Reshaping a minibinder for an ArnR1-like winged helix-turn-helix protein

The target is an ArnR1-like winged helix-turn-helix domain-containing protein from a Candidatus Verstraetearchaeota archaeon.

Target sequence: MPSEMKLTFMQKCIIKYLGQRIPKREEADKNPIPKGEVMEFTMKEMAKAKDTGIKGSAAGTARWPVMFESALKDLVKAGLVKEMKGFLSSKLTLTESGFQTYDQLIKEEQKQ

Starting binder sequence: DKIEIIVFIYFFLQEEIEELLEEEEPDIEELEEIAEILKIMIDELEEIDEEFAEEEDEDLEEIYLMILFYYFLFKIIIEEKREEEEN

Folding the sequences together gives this model.
Amino acid sequence: MPSEMKLTFMQKCIIKYLGQRIPKREEADKNPIPKGEVMEFTMKEMAKAKDTGIKGSAAGTARWPVMFESALKDLVKAGLVKEMKGFLSSKLTLTESGFQTYDQLIKEEQKQ
Amino acid sequence: DKIEIIVFIYFFLQEEIEELLEEEEPDIEELEEIAEILKIMIDELEEIDEEFAEEEDEDLEEIYLMILFYYFLFKIIIEEKREEEEN
Repeated sequence: MPSEMKLTFMQKCIIKYLGQRIPKREEADKNPIPKGEVMEFTMKEMAKAKDTGIKGSAAGTARWPVMFESALKDLVKAGLVKEMKGFLSSKLTLTESGFQTYDQLIKEEQKQ
Repeated sequence: DKIEIIVFIYFFLQEEIEELLEEEEPDIEELEEIAEILKIMIDELEEIDEEFAEEEDEDLEEIYLMILFYYFLFKIIIEEKREEEEN
């Protein structure tokens, strides 16, 4: 069965990067990843796939960060990602369910 | 106040950024100049962020994320244009 909801490409990028960057799952809360790093990875992956959601105008481009925040909020609500607020920057990590989702994503990529 | 200065500069730059994003063939040197300014602003904000880690400011975080976004976007555009010139 897929997860509660089908993950968007953007959401898959977020989970994949976090799963790759967190060295020890038992210490996931001790070494959260800056949101900016996750955003940069996601932007680059979406550009490679030519599925940017960025349309060729300044206004369309400015919507990308809003879409990223919305996608992230959905992952937090689903209990897959944990957001740790700071002064200016938030940091992100995976929950246990988030790591299970990461493992499922990697297995699916290997079969395709 | 350093934060107020950075925010002022960002809103000033935002107009130039929007003009460049509307161009079909933006000047790479202008993109690089703006990216360098954005990088300086990011570095300064990250230094301040480390000093005040126990506080939260949702409006300022939004501005910081936008500065990061435009910086990364310009770096991607510059890289793509350089790859086109090599091929």

Every structure and binding change described here is a computer prediction, not a laboratory observation.

What happens with tyrosine in place of the binder's Asp49 and arginine in place of its Leu65? Predicted affinity is far lower, and the variant cannot be placed reliably on the target. Asp49, on the binder's second helix, normally hydrogen bonds to the target's Ser89 and Leu88 backbone, while Leu65, on the third, rests against the target's Met39 and Glu69. Bulky tyrosine may disrupt those bonds, or arginine may suit the methionine poorly. The starting design stays.

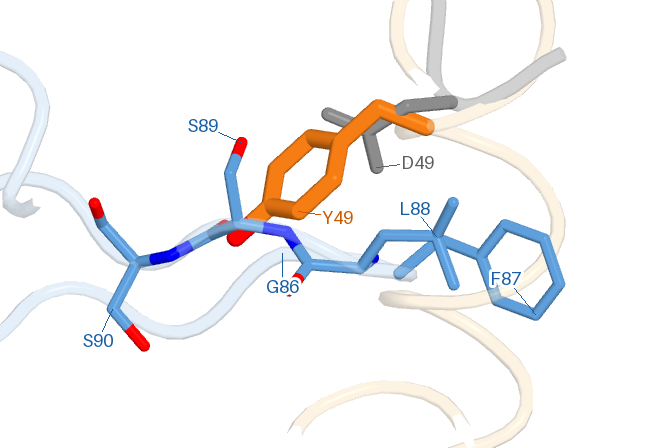
Tyrosine in place of Asp49, overlaid on the earlier design's pose near the target's Leu88 and Ser89, with the old side chain gray, the new one orange and target residues blue. In every panel, a dashed line is a polar contact in that particular model; the description keeps to bonds found in a majority of the models.

Does alanine in place of Glu22 matter? Predicted affinity is about the same. From the binder's first helix, glutamate touches the target's Ala58 and hydrogen bonds to its backbone. Alanine makes no lasting contact, so that bond seems dispensable, perhaps because water can replace it. The mutation is not kept.

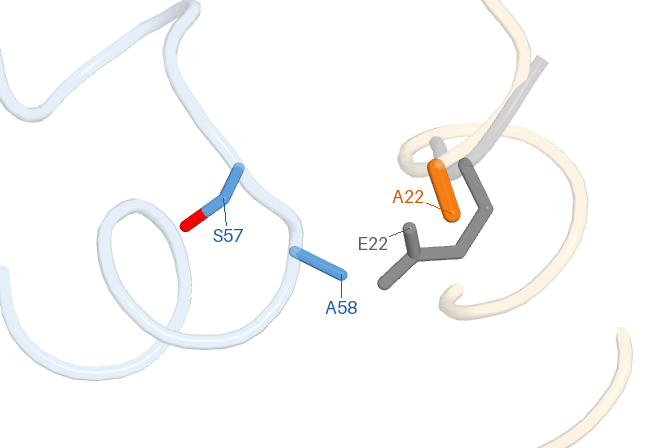
Alanine in place of Glu22, beside the target's Ser57 and Ala58.

How about leucine in place of both Glu55 and Phe69? The pair is expected to hurt badly, leaving no dependable model of the complex, and is dropped. The binder's Glu55 sits in a loop and shares a backbone hydrogen bond with the target's Phe87. Phe69, on the third helix, nestles among the target's Met39, Met43, Thr61, Trp64 and Pro65. Losing a ring from that largely nonpolar patch is a plausible cause, though neither mutation is isolated.

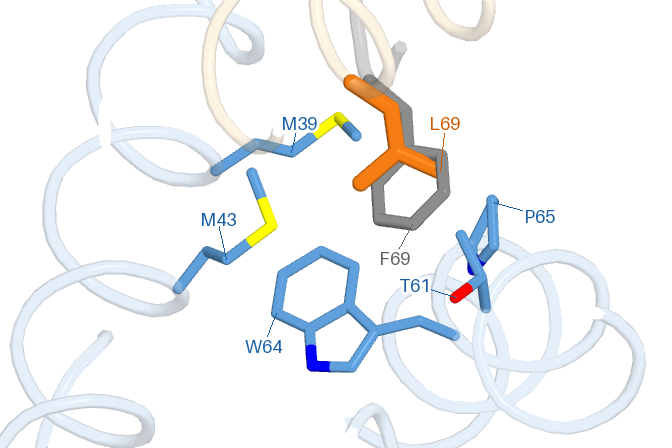
Leucine in place of Phe69, with the target's Met39, Met43, Thr61, Trp64 and Pro65.

What does isoleucine in place of both Leu45 and Tyr64 do? Predicted binding hardly moves. Both binder helix positions still meet the target's Leu88. Position 64 lets go of the target's Ser89, while the binder's Glu61 picks it up and Ile48 reaches the target's Phe87 and Leu88. Different nonpolar shapes appear able to cover this loop, and the starting design stands.

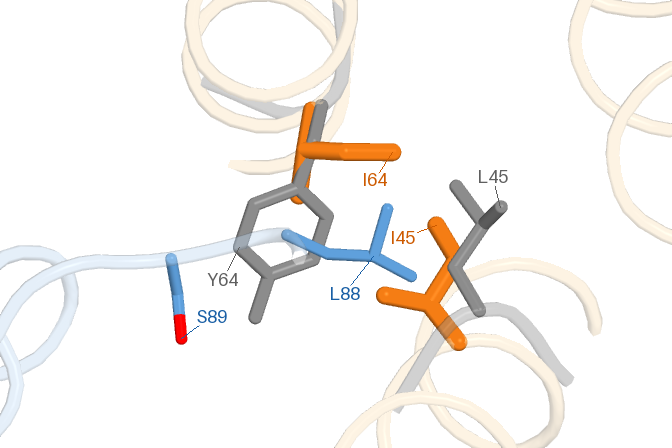
Isoleucine in place of Leu45 and Tyr64, near the target's Leu88 and Ser89.

And proline in place of Glu55? It performs much like the starting design in silico and is not adopted. Proline, which has no backbone amide hydrogen, loses the bond to the target's Phe87 and only grazes the target's Lys85, Gly86 and Phe87. The binder's Glu56 takes up contact with Phe87 as Asp57 gives it up, suggesting an adaptable loop.

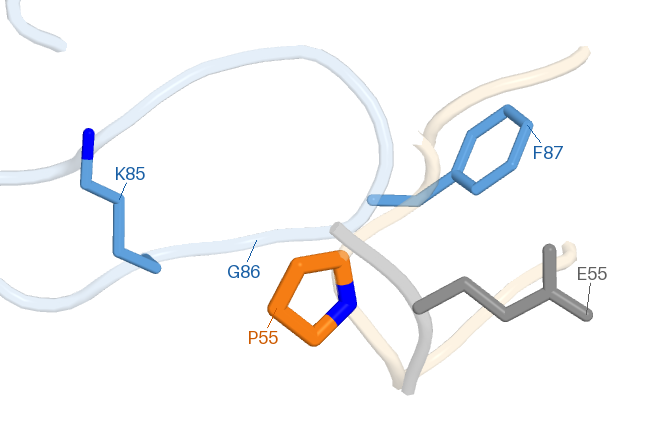
Proline in place of Glu55, beside the target's Lys85, Gly86 and Phe87.

Would arginine in place of Glu55 make a difference? Predicted affinity is essentially unchanged, so nothing is carried forward. Arginine preserves both the backbone bond and the contact with the target's Phe87. Since reversing the charge has so little effect, the side chain here probably contributes little.

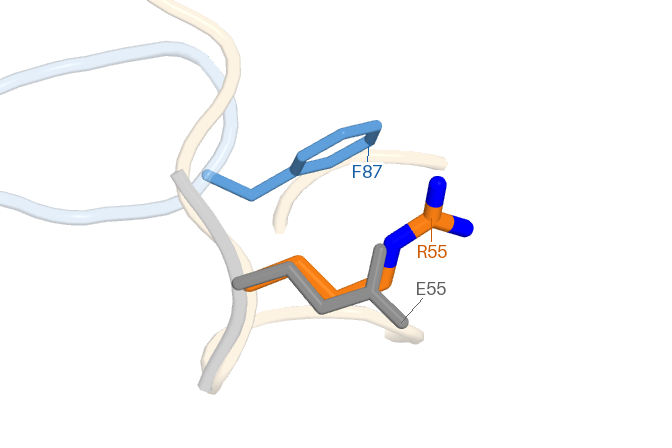
Arginine in place of Glu55, next to the target's Phe87.

What if arginine in place of Glu55 comes with alanine in place of Leu65? The variant is expected to bind about as well as the start, which is retained. Arg55 touches the target's Phe87 without the backbone bond. Ala65 only brushes the target's Met39, but the binder's Leu68 moves against that methionine and may compensate. The binder's Glu61 loses its salt bridge to the target's Lys35 and its bond to Ser90, but also escapes the like charge of the target's Glu83.

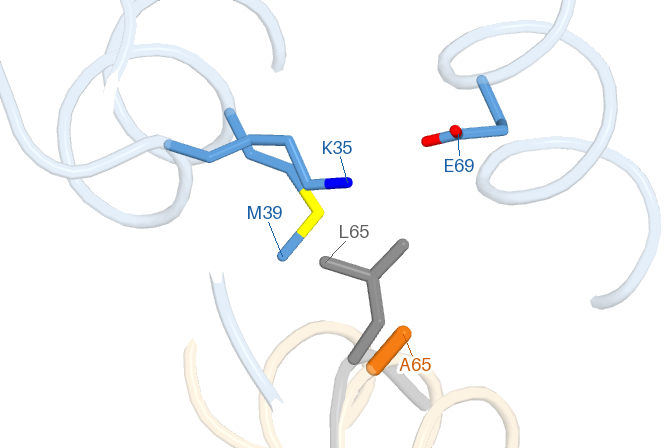
Alanine in place of Leu65, with the target's Lys35, Met39 and Glu69.

Does glutamate in place of Ile3 change anything? Predicted binding stays level. Isoleucine, at the start of the binder's first helix, only skims the target's Phe87, and glutamate makes no consistent contact. There is probably little to lose at this fringe, and the mutation is set aside.

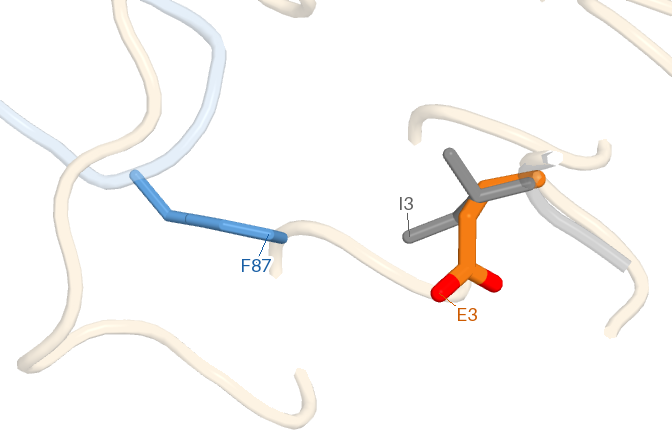
Glutamate in place of Ile3, near the target's Phe87.

What about glutamine in place of Tyr70? It is expected neither to help nor to hurt, and is not kept. This third-helix tyrosine has only a glancing contact with the target's Ala62, which glutamine lacks. The binder's Leu65 also slips off the target's Met39 and Glu69. The ring seems peripheral to the interface.

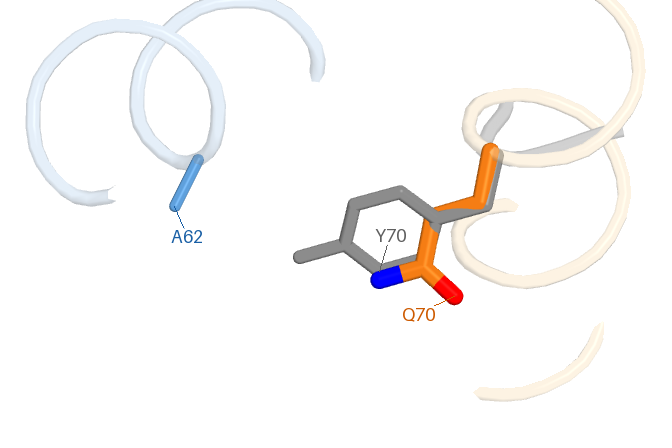
Glutamine in place of Tyr70, near the target's Ala62.

How does the binder fare with arginine in place of Ala53 and tyrosine in place of Leu68? It underperforms in silico, and the start remains the best design so far. Ala53 lightly touches the target's Gly86 and Phe87 from the loop, whereas arginine finds no stable partner. Tyr68, on the third helix, presses on the target's Gly36 and Met39, which leucine only brushes. Meanwhile the binder's Phe72 leaves Met39, Tyr64 leaves the target's Leu88, and Glu55 loses its backbone bond. The larger ring may be displacing its neighbors, though arginine could share the blame.

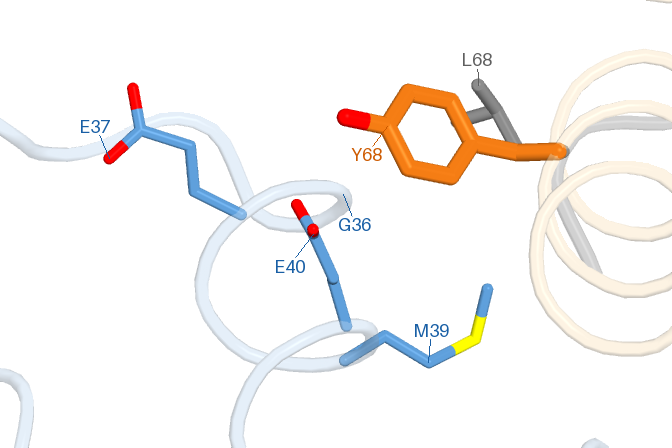
Tyrosine in place of Leu68, with the target's Gly36, Glu37, Met39 and Glu40.

What comes of methionine in place of Tyr70 and leucine in place of Glu80? The pair is predicted to impair binding and is discarded. The original third-helix residues just graze the target's Ala62 and Ala47, respectively, and neither replacement holds a contact. Such faint changes do not explain the result, especially as glutamine is tolerated at position 70.

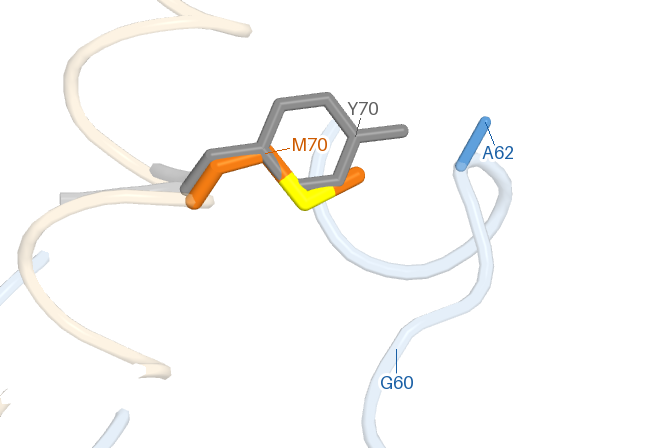
Methionine in place of Tyr70, near the target's Gly60 and Ala62.

What is the effect of alanine in place of Glu50? Predicted affinity is higher, and this becomes the best design so far. Neither residue keeps a contact with the target from this spot on the second helix. Elsewhere, the binder's Glu54 gains the target's Phe87, Glu55 loses its backbone bond to it, and Tyr64 leaves the target's Leu88. The contacts offer no clear explanation. Alanine might stabilize the helix or ease repulsion in a very acidic stretch.

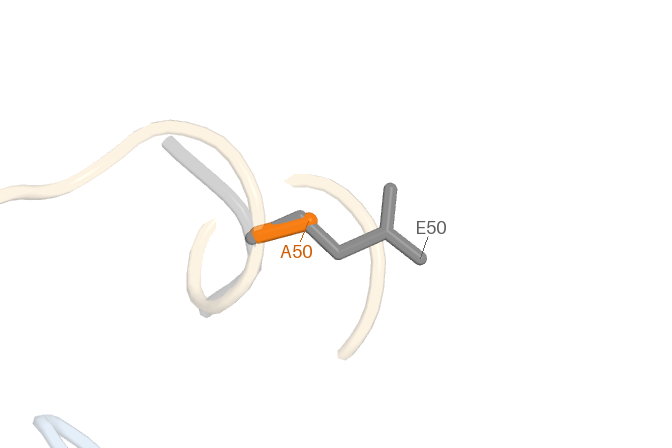
Alanine in place of Glu50, with no target residue close enough to be drawn.

With Ala50 carried forward, what do leucine in place of Phe52 and isoleucine in place of Leu73 bring? The variant is expected to be a weaker binder and is left behind. In the binder's loop, Leu52 scarcely reaches the target's Phe87, which phenylalanine rests against. On the third helix, Ile73 keeps the target's Ile54 and adds Met43, but the binder's Phe69 loses the target's Met39. A branched isoleucine may unsettle the helix's fit, though the two mutations cannot be separated.

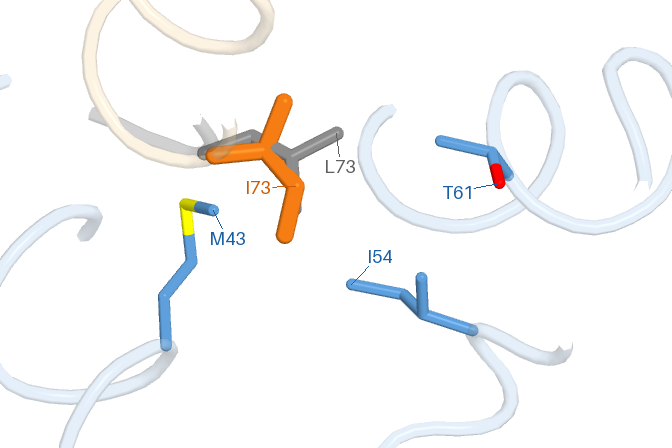
Isoleucine in place of Leu73, with the target's Met43, Ile54 and Thr61.

How does arginine in place of Phe72 turn out? It is expected to hurt, so phenylalanine stays. The third-helix ring lies across the target's Met39, Glu40 and Met43. Arginine forms a salt bridge with Glu40, but gives up Met39 and brings positive charge near the target's Lys44. Farther away, the binder's Glu61 loses its salt bridge to the target's Lys85. The new ion pair apparently cannot repay these costs.

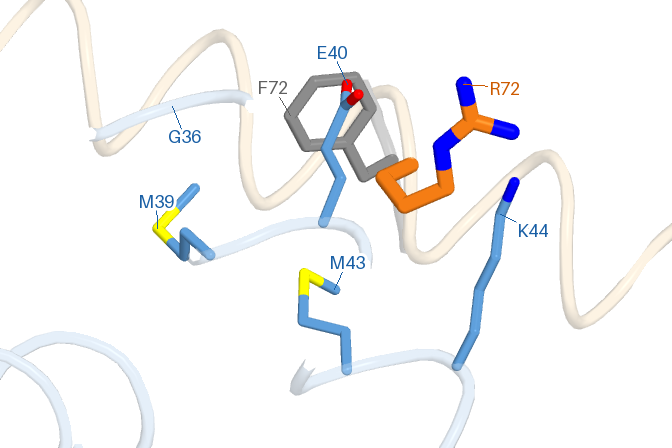
Arginine in place of Phe72, with the target's Met39, Glu40, Met43 and Lys44.

What follows from lysine in place of Leu60 and methionine in place of Leu65? Together these third-helix mutations are predicted to improve binding, and both join Ala50 in the best design so far. Lys60 still leans on the target's Leu88. Met65 keeps leucine's contacts in the Ala50 design with the target's Lys35 and Met39, but drops Glu69. Flexible methionine may fit more easily, and lysine may offset the binder's negative charge, but neither can be credited alone.

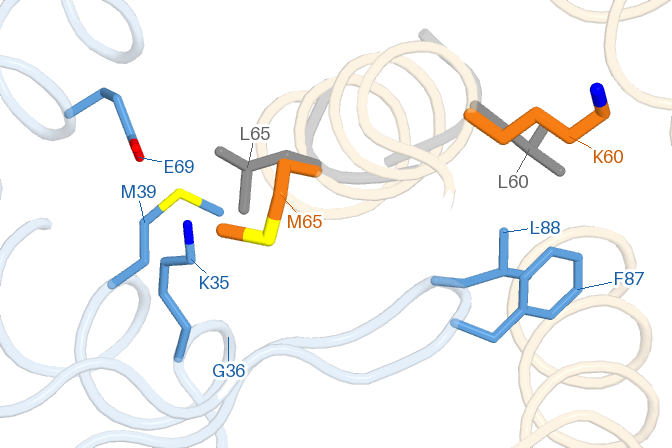
Methionine in place of Leu65 and lysine in place of Leu60, with the target's Lys35, Met39, Glu69 and Leu88.

What about arginine in place of Lys60 and tryptophan in place of Leu68? Predicted affinity is much lower, and both are rejected. Arg60 loosens the contact with the target's Leu88, while tryptophan, for all its size, only skims the target's Gly36 and Met39, as leucine does. The binder's Ile48, Asp49 and Glu55 actually gain contacts with the target's Phe87, so contacts explain the drop poorly. As with tyrosine, position 68 may lack room for a ring.

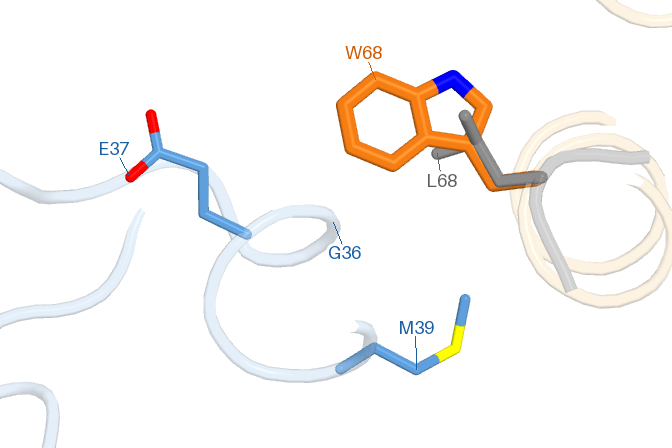
Tryptophan in place of Leu68, beside the target's Gly36, Glu37 and Met39.

Do alanine in place of Glu56 and histidine in place of Asp57 shift the balance? Predicted binding is much the same, and neither loop mutation is kept. Ala56 loses the target's Lys85, which His57 picks up. Histidine hydrogen bonds to the backbone of the target's Gly86 and Phe87, while the binder's Glu58 takes over Asp57's backbone bond with Phe87. The loop seems to trade one set of contacts for an equivalent one.

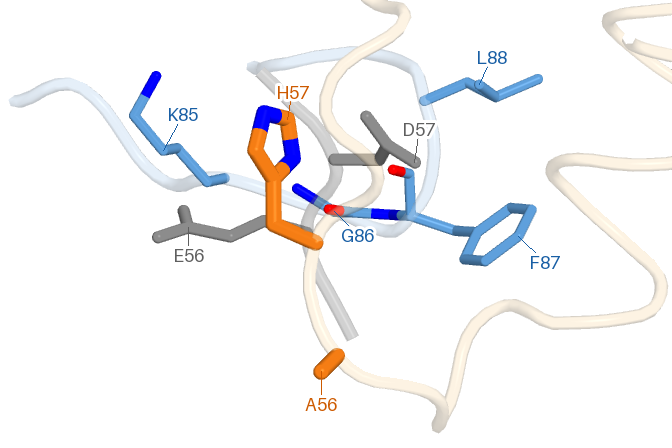
Histidine in place of Asp57 and alanine in place of Glu56, with the target's Lys85, Gly86 and Phe87.

What happens with serine in place of Phe52 and proline in place of Glu56? The variant outperforms the best design so far in silico and replaces it. Serine still touches the target's Phe87, so a large ring is evidently not required at 52. Proline keeps the target's Lys85 and adds Gly86, while the binder's Glu54 and Glu61 reach the target's Phe87 and Ser89, respectively. Proline may stiffen the loop in a useful shape, though its share of the gain is unknown.

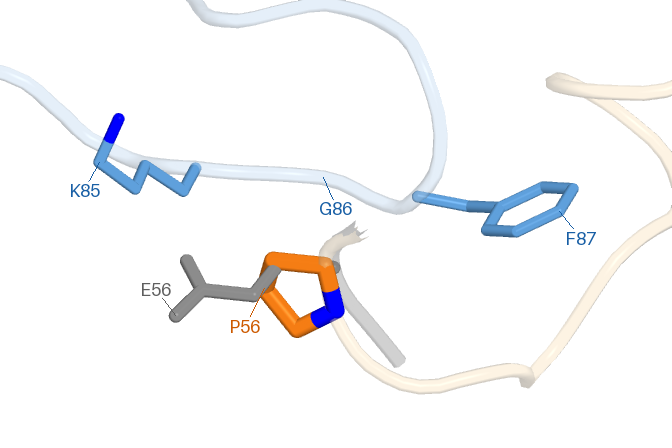
Proline in place of Glu56, against the target's Lys85, Gly86 and Phe87.

And alanine in place of Phe69? Predicted affinity is lower, so the ring stays. Alanine retains only the target's Pro65, abandoning Met39, Met43, Thr61 and Trp64, and the binder's Glu22 comes away from the target's Ser57 and Ala58. This lone mutation suggests that filling the nonpolar patch matters, consistent with the earlier variant carrying leucine here.

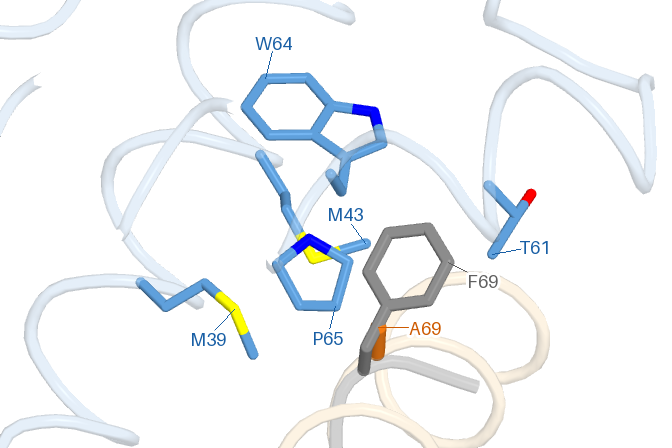
Alanine in place of Phe69, with the target's Met39, Met43, Thr61, Trp64 and Pro65.

The best design overall carries Ala50, Ser52, Pro56, Lys60 and Met65. It is expected to be a much stronger binder than the start, and its interface is modelled with confidence.

Final binder sequence: DKIEIIVFIYFFLQEEIEELLEEEEPDIEELEEIAEILKIMIDELEEIDAESAEEPDEDKEEIYMMILFYYFLFKIIIEEKREEEEN

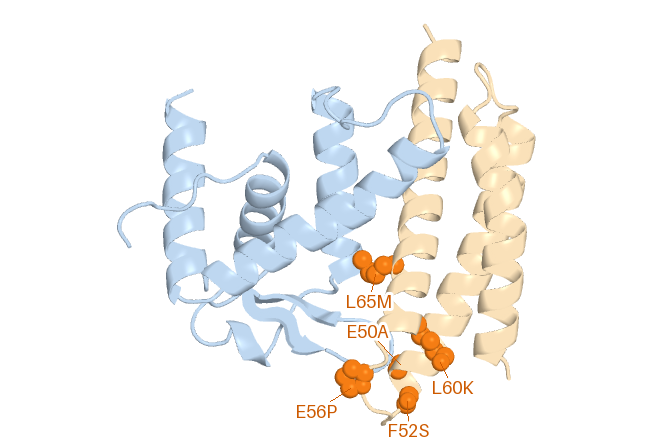
The whole final complex, with the target pale blue, the binder pale orange and side chains that differ from the start as orange spheres.

So what does this target want? On its helical face, the predictions favor phenylalanine at binder positions 69 and 72, covering the patch around the target's Met39 and Met43. Met65, Met66 and Ile76 add nonpolar support, while the binder's Glu18, Leu21 and Glu22 meet the target's Ala58.

Around the target's Lys85 to Ser90, the predictions favor nonpolar cover for Leu88 from binder positions 45 and 64, with lysine accepted at 60. The best design also retains Asp49 for hydrogen bonds and Glu61 for salt bridges to the target's Lys35 and Lys85, though neither is tested alone. The binder's loop tolerates varied side chains at 55 and does best with Ser52 and Pro56 together, and alanine is preferred to glutamate at 50.

The predictions argue against shrinking Phe69 or putting arginine at 72. Less certainly, because the mutations come in pairs, they discourage large rings at 68 and tyrosine at 49 combined with arginine at 65.